Biochemist: The target is a DUF2493 domain-containing protein from Hyphomicrobiales: MRVLVCGGREYANRKRLRSALSDMHKEAPISVVIAGGAPGADRLAEEWARHYGVPAIRMEANWTRYGKKAGPIRNQWMIDLCSPEVVVAFPGGFGTTDMIRRARSANIKVIEVDGWRS

The starting nanobody, numbered sequentially, is: DVQLVESGGGSVQAGGSLRLSCAASGRTLGQWTMAWFRQAPGKEREFVVAIQVPTGRPSYADSVKGRFTISVDNAKDTVYLQMNSLKPEDTAVYYCAALASDKNGWYLRLYWGLGTQVTVSS

The two are predicted to dock like this:
Amino acid sequence: MRVLVCGGREYANRKRLRSALSDMHKEAPISVVIAGGAPGADRLAEEWARHYGVPAIRMEANWTRYGKKAGPIRNQWMIDLCSPEVVVAFPGGFGTTDMIRRARSANIKVIEVDGWRS
Amino acid sequence: DVQLVESGGGSVQAGGSLRLSCAASGRTLGQWTMAWFRQAPGKEREFVVAIQVPTGRPSYADSVKGRFTISVDNAKDTVYLQMNSLKPEDTAVYYCAALASDKNGWYLRLYWGLGTQVTVSS
Repeated sequence: MRVLVCGGREYANRKRLRSALSDMHKEAPISVVIAGGAPGADRLAEEWARHYGVPAIRMEANWTRYGKKAGPIRNQWMIDLCSPEVVVAFPGGFGTTDMIRRARSANIKVIEVDGWRS
Repeated sequence: DVQLVESGGGSVQAGGSLRLSCAASGRTLGQWTMAWFRQAPGKEREFVVAIQVPTGRPSYADSVKGRFTISVDNAKDTVYLQMNSLKPEDTAVYYCAALASDKNGWYLRLYWGLGTQVTVSS
């Protein structure tokens, strides 16, 4: 199962993120973790992947080339290049909201973790 | 470091065909993704096709499905794009892209080629 992880740059709940990914991995093996390389949720997801020997893709935004559009462009490239089967979204801001919208438009399942901000 | 070199671009009339090549070096084609993007003048770079090497199925953009075919030669670390039934709308610079790890990284990153021009005249 190809899993895309997104969430806030200040998301720091390692225990919750590890639990969520580990539970998913147990139900259906995660074959790759896809993330944007930002601080917070993205880096915690990479840490989980490294710990469990799961490959990780770091799809960094090119702010120098694309300016304000870099994040959304990179989010679309994660869909186009990595073909995620599910998006796991932790609490976050605009970048996370943009990723969720794109995933839903592409008919990709989205799991919002700790959706206390409904 | 991973390097990608495209070739095979050129000019053809509508309805014609071209075959693009992308030679990868600095790393063998293993469990990584190869892709083609294109960028027409004044437009943003657009996804065309991706394939996970060596055993993945290709995923095509709707605008090229049925006309374009991606293939891989693992022995030569080369990816091909066969473009048939070309239209003027296919005119663009075509870029090869790859998700691969560098020698010092444990994660995959995106690498780009320099691009090759394809021009389709009516």

Structural biologist: All structures and outcomes here are computed predictions, not measurements.

Biochemist: What does W106F+Y107Q+R109Y do? In the binder's CDR3, Trp106 lies against target Glu46, Arg50 and Ala56, Tyr107 contacts target Ala56 and hydrogen-bonds to Arg58, and Arg109 pairs with target Glu60.

Structural biologist: It is predicted to destabilize the complex. Gln107 only grazes the target, and Tyr109 trades the salt bridge for packing on target Arg58. Either loss could contribute.

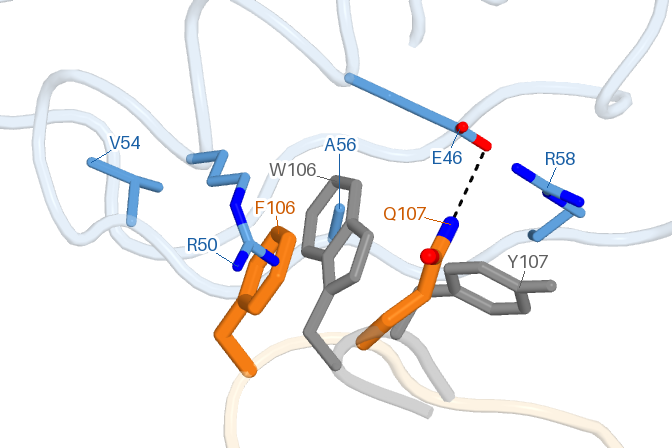
W106F and Y107Q near target Glu46, Arg50, Ala56 and Arg58, with old side chains gray, new ones orange and target residues blue. The close-ups each come from a single predicted structure, whose polar contacts are dashed; the discussion ignores those that don't recur across predictions.

Biochemist: And A35Q+Y107F+L108G? Binder Ala35 in CDR1 grazes target Leu81. Leu108 shares backbone hydrogen bonds with target Ala56 and Arg58 and rests on Ile57.

Structural biologist: That is predicted to destabilize the complex greatly, and no reliable pose emerges. Flexible glycine may loosen the pairing with the target's strand.

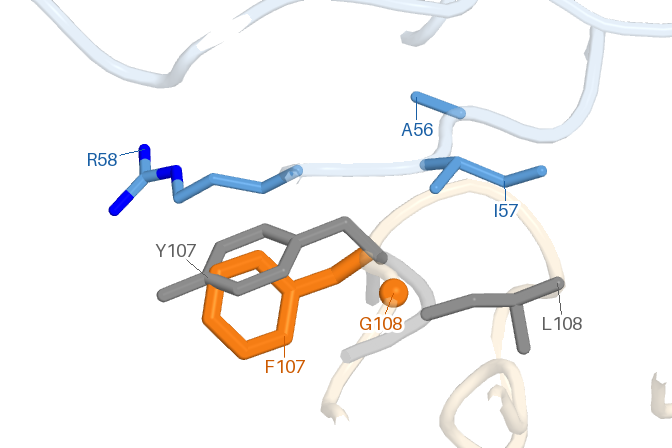
Y107F and L108G, overlaid on the earlier pose, beside target Ala56, Ile57 and Arg58.

Biochemist: What about A35Y+Y107S, at those same sites by target Leu81 and Arg58?

Structural biologist: Strong destabilization is predicted, with the placement uncertain. Tyrosine may crowd position 35, while serine offers little packing surface.

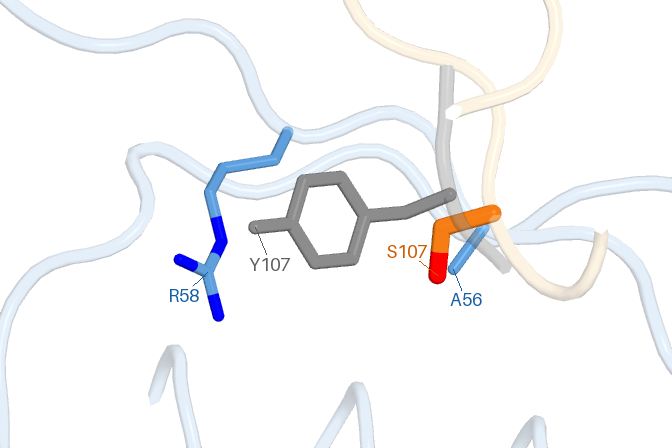
Y107S beside target Ala56 and Arg58.

Biochemist: L99D+W106I+L110F? Besides the contact with target Arg50, this changes two CDR3 leucines: Leu99 touches target Ile57, Met59 and Leu81, and Leu110 touches target Met59, Trp77 and Leu81.

Structural biologist: The design is predicted to destabilize the complex severely and has no dependable pose. Burying aspartate's charge in that hydrophobic patch is one plausible cost.

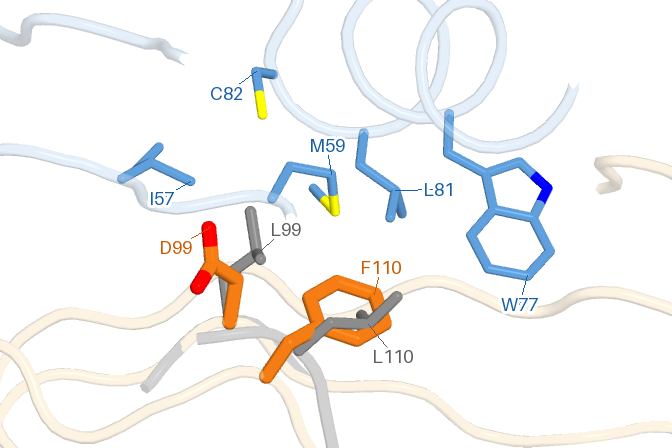
L99D and L110F, overlaid on the earlier pose, among target Ile57, Met59, Trp77 and Leu81.

Biochemist: How does W106F+L108Y fare, by target Arg50 and Ile57?

Structural biologist: Predicted stability is essentially unchanged, so the starting design remains the running best. Phe106 still meets target Arg50, and Tyr108 keeps the backbone bonds and Ile57 contact. Main-chain pairing can presumably accommodate different side chains.

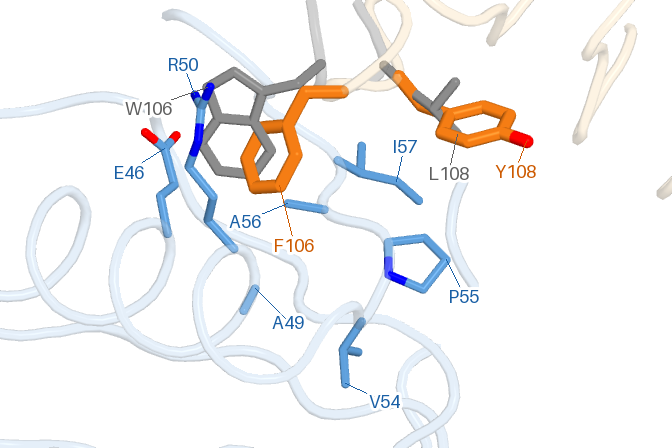
W106F and L108Y near target Arg50, Ala56 and Ile57.

Biochemist: And L99P+Y107F+L108F, where the old residues cover the target's strand from Ala56 to Met59?

Structural biologist: A large destabilization is predicted, without a trustworthy pose. Proline lacks a backbone NH and may distort the base of CDR3.

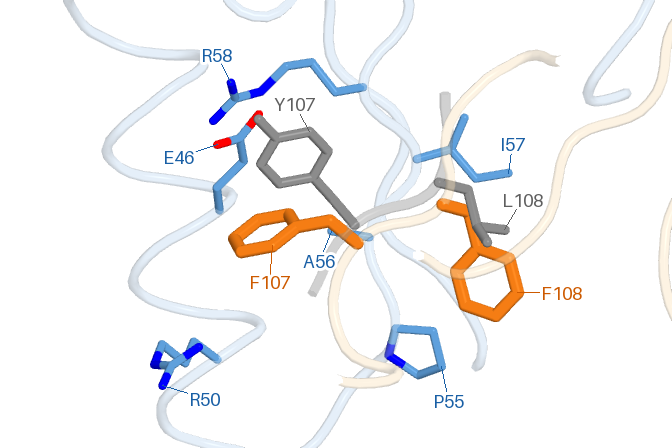
Y107F and L108F beside target Ala56, Ile57 and Arg58.

Biochemist: W32F+W106F? Binder Trp32 in CDR1 has no steady contact, while Trp106 leans on target Glu46, Arg50 and Ala56.

Structural biologist: This pair is predicted to stabilize the complex and becomes the running best. Phe32 reaches target Val32 and Ile57, and Phe106 keeps Arg50 and Ala56. Binder Thr33 now touches target Leu81 and hydrogen-bonds to its backbone. The smaller ring may seat CDR1 better, though neither mutation is tested alone.

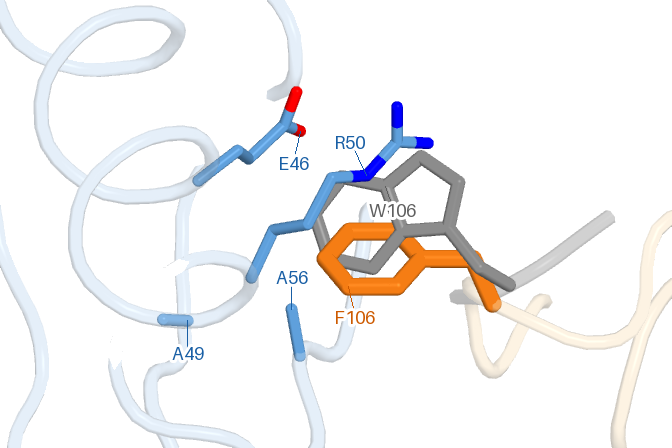
W106F near target Glu46, Ala49, Arg50 and Ala56.

Biochemist: What of Q52L? Binder Gln52 in CDR2 only brushes target Arg2 and Ser83.

Structural biologist: Alone, it is predicted to stabilize the complex, so it joins the running best. Leucine packs against target Arg2, probably along its aliphatic stem, which apparently outweighs binder Arg57 coming near that like charge.

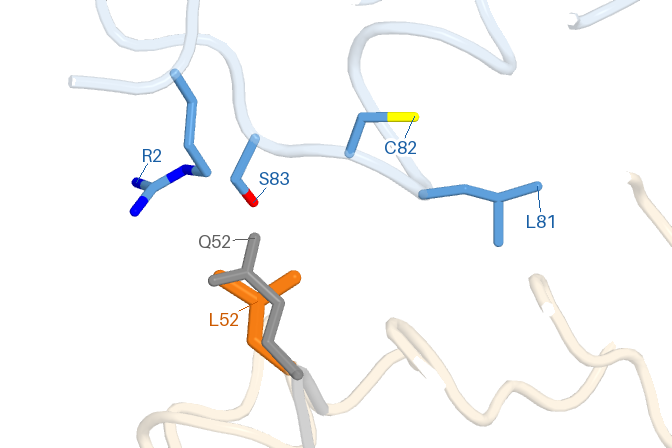
Q52L near target Arg2, Leu81, Cys82 and Ser83.

Biochemist: L52F+L99T+L108D? Those leucines contact target Arg2, the Met59 patch and Ile57, respectively.

Structural biologist: They are together predicted to destabilize the complex greatly. The binder shifts pose, Phe52 leaves target Arg2, Thr99 keeps only Met59, and Asp108 loses the strand pairing. Polar replacements probably suit this hydrophobic surface poorly.

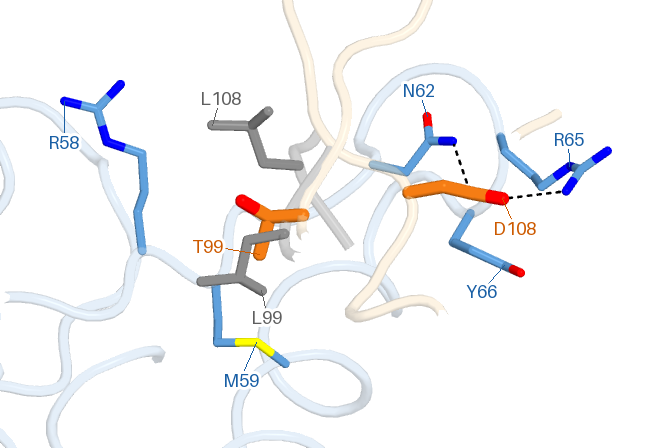
L99T and L108D, with the old binder overlaid on the new pose, near target Arg58, Met59 and Asn62.

Biochemist: And L52V+R57L+L108I? Binder Leu52 and Arg57, both in CDR2, sit by target Arg2, and Leu108 lies along the strand.

Structural biologist: The prediction is a less stable complex. Ile108 preserves the pairing, but Val52 and Leu57 make no steady contact, and binder Phe32 loses its packing. Valine may be too short to reach target Arg2.

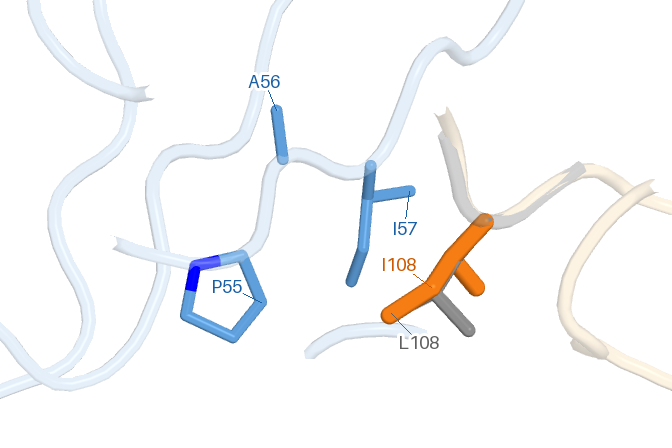
L108I beside target Pro55, Ala56 and Ile57.

Biochemist: F32Y+R57L+L108R? Binder Phe32 rests on target Val32 and Ile57; the others sit by target Arg2 and the strand.

Structural biologist: This is predicted to destabilize the complex substantially. Arg108 retains the pairing, but Tyr32 disengages and binder Thr33 loses target Leu81. The added hydroxyl may fit this nonpolar site badly.

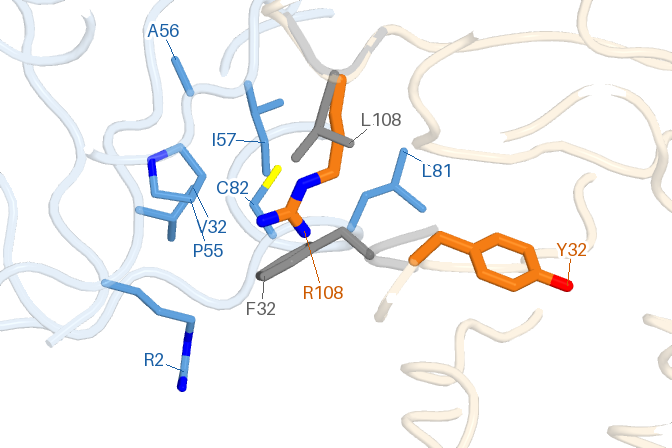
F32Y and L108R near target Arg2, Val32, Ile57 and Leu81.

Biochemist: What about L99F+F106Y+L110V? Both leucines touch target Met59 and Leu81, and Phe106 touches target Ala49, Arg50 and Ala56.

Structural biologist: Predicted stability falls steeply, and no pose is convincing. Enlarging one leucine and shortening the other may spoil their joint fit.

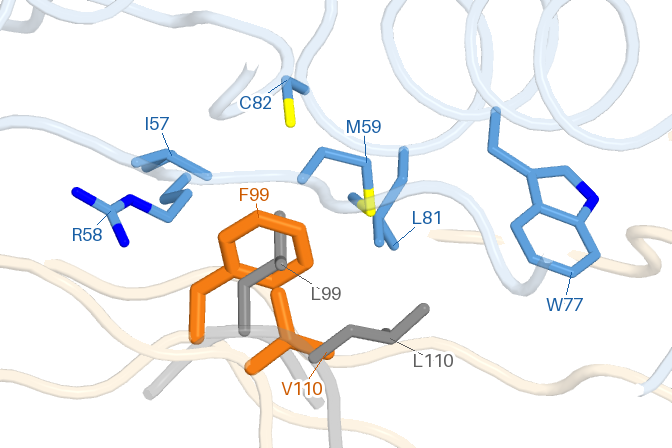
L99F and L110V, among target Ile57, Met59, Trp77 and Leu81.

Biochemist: Q31I+L99I+L108Y? Binder Gln31 in CDR1 has no steady contact, and both leucines touch target Ile57.

Structural biologist: The combination is predicted to stabilize the complex and is the new running best. Ile31 stays unengaged, while Ile99 and Tyr108 keep their predecessors' contacts. Binder Leu52 gains target Ser83, but binder Glu44 loses its salt bridge to target Lys69. These contacts don't clearly explain the gain.

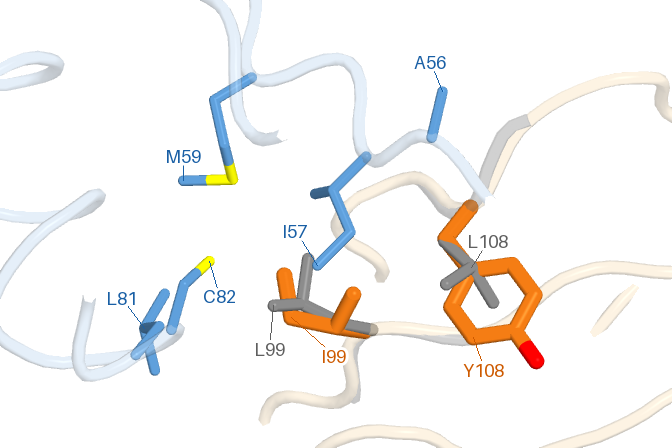
L99I and L108Y near target Ala56, Ile57, Met59 and Leu81.

Biochemist: And L29S+Y107L+R109D? Binder Leu29 in CDR1 is unengaged, Tyr107 lies on target Glu46, Ala56 and Arg58, and Arg109 pairs with target Glu60 near Arg58.

Structural biologist: Stability is predicted to stay about level, so the running best stands. Leu107 keeps target Ala56 and Arg58. Asp109 pairs with Arg58 but neighbors Glu60, so either charge seemingly meets both attraction and repulsion.

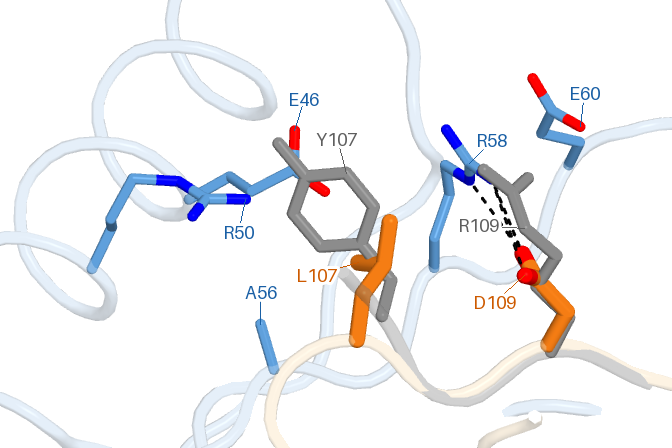
Y107L and R109D near target Glu46, Ala56, Arg58 and Glu60.

Biochemist: I99Y alone? Binder Ile99 nestles against target Ile57, Met59 and Leu81.

Structural biologist: It is predicted to destabilize the complex markedly. Tyrosine keeps those contacts and adds target Cys82, but binder Leu52 loses target Ser83 and binder Arg109 loses target Glu60. The bulky ring probably displaces its neighbors.

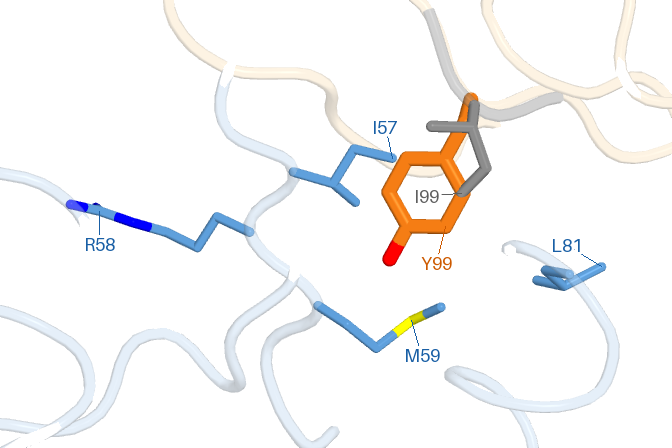
I99Y among target Ile57, Arg58, Met59 and Leu81.

Biochemist: And I99F, in that same patch?

Structural biologist: Phenylalanine is also predicted to destabilize the complex, though less than tyrosine. It reaches target Cys82, while binder Tyr107 loses target Ala56 and binder Leu110 loses target Trp77. Bulk seems costly here, and a buried hydroxyl costlier still.

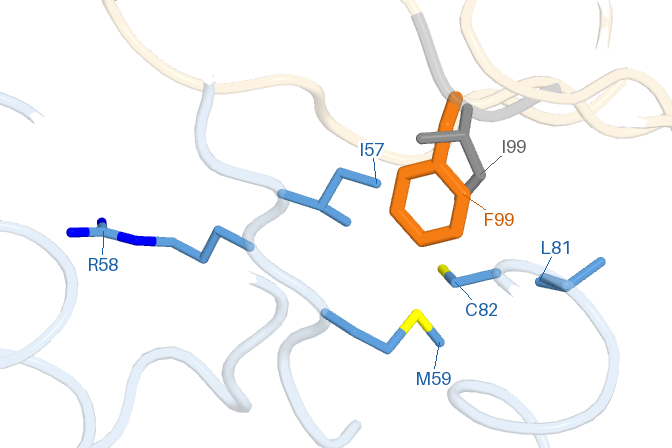
I99F among target Ile57, Met59, Leu81 and Cys82.

Biochemist: K103S+Y107L+R109Y? Binder Lys103 in CDR3 has no steady contact, while Tyr107 and Arg109 sit by target Arg58 and Glu60.

Structural biologist: No appreciable change is predicted, and the running best stays. Leu107 and Tyr109 both lie against target Arg58, and binder Phe106 gains a backbone bond to target Ala56. The salt bridge appears replaceable.

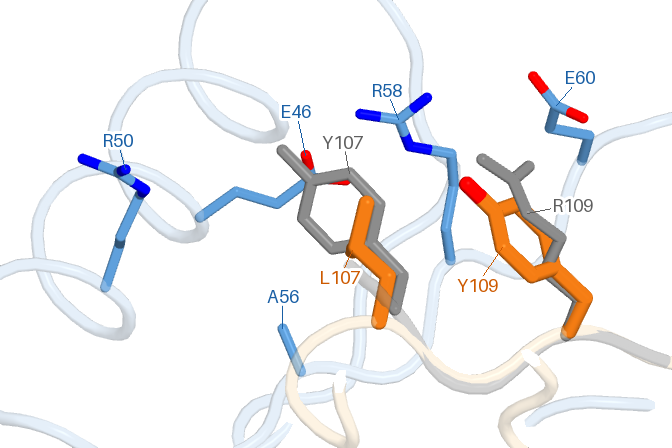
Y107L and R109Y near target Ala56, Arg58 and Glu60.

Biochemist: A50Q+I99F+Y108F? Binder Ala50 in CDR2 skims target Asp80 and Leu81, and the other two touch target Ile57.

Structural biologist: A much less stable complex is predicted, although Gln50 hydrogen-bonds to target Ser83 and the Asp80 backbone, and Phe108 keeps the pairing. Phe99 is unfavorable alone, and the contacts don't explain the further drop.

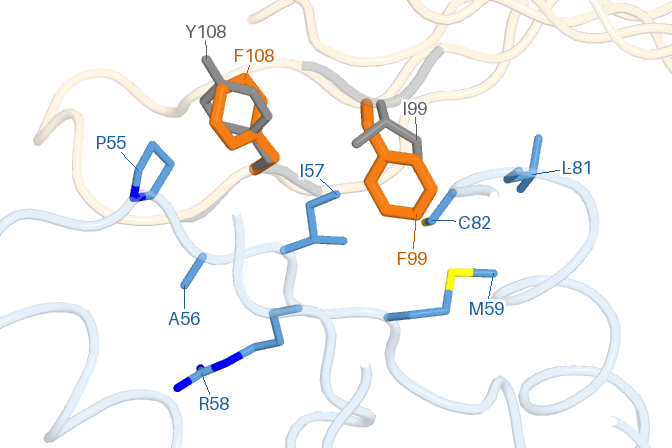
I99F and Y108F near target Ala56, Ile57, Met59 and Leu81.

Biochemist: What about P54S? Binder Pro54 in CDR2 makes no steady contact.

Structural biologist: Its predicted effect is neutral, so it isn't kept. Serine doesn't engage the target either, which probably explains why.

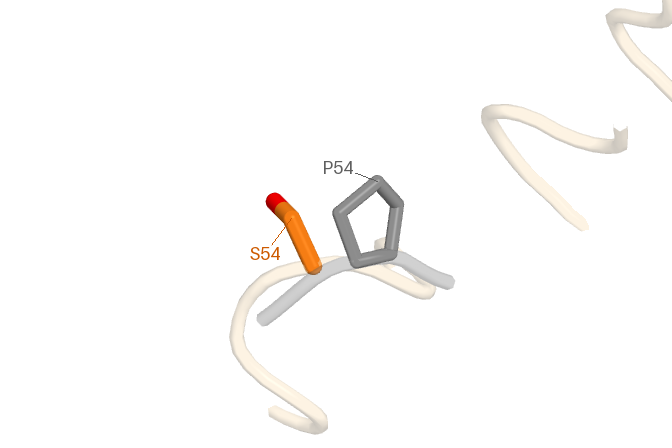
P54S, with no target residue close enough to draw.

Biochemist: Which design is best overall, and what does this target want?

Structural biologist: Relative to the start, Q31I+W32F+Q52L+L99I+W106F+L108Y is predicted to stabilize the complex greatly, with a confidently modelled interface: DVQLVESGGGSVQAGGSLRLSCAASGRTLGIFTMAWFRQAPGKEREFVVAILVPTGRPSYADSVKGRFTISVDNAKDTVYLQMNSLKPEDTAVYYCAAIASDKNGFYYRLYWGLGTQVTVSS

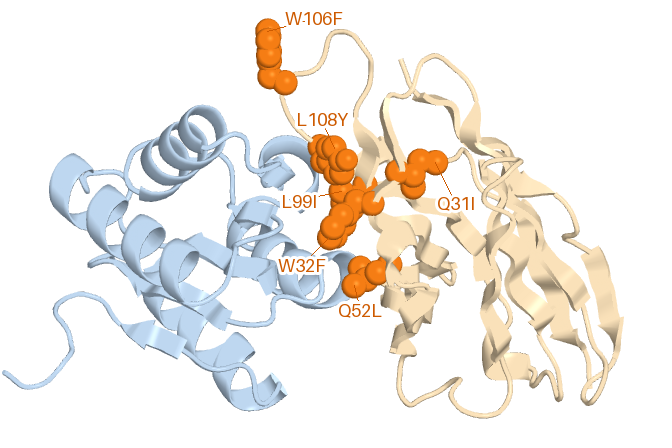
The final complex, with the target pale blue, the binder pale orange and the changed side chains as orange spheres.

Structural biologist: The predictions favor snug hydrophobic coverage of target Ile57, Met59, Trp77 and Leu81, here from binder Ile99 and Leu110, backed by framework Phe37 and Trp112. They favor phenylalanine at binder position 32, against target Val32 and Ile57, and leucine at 52, against target Arg2.

Binder residue 108 should keep its backbone pairing with target Ala56 and Arg58, as leucine and tyrosine do. Phenylalanine at 106 covers target Arg50, tyrosine or leucine suits 107, and 109 tolerates either charge or a ring.

The clearest thing to avoid is an aromatic at 99, despite its extra contact. Designs with polar residues or proline at 99, small or polar residues at 107, glycine or charge at 108, or larger residues at 35 also fare poorly in prediction, though always alongside other mutations.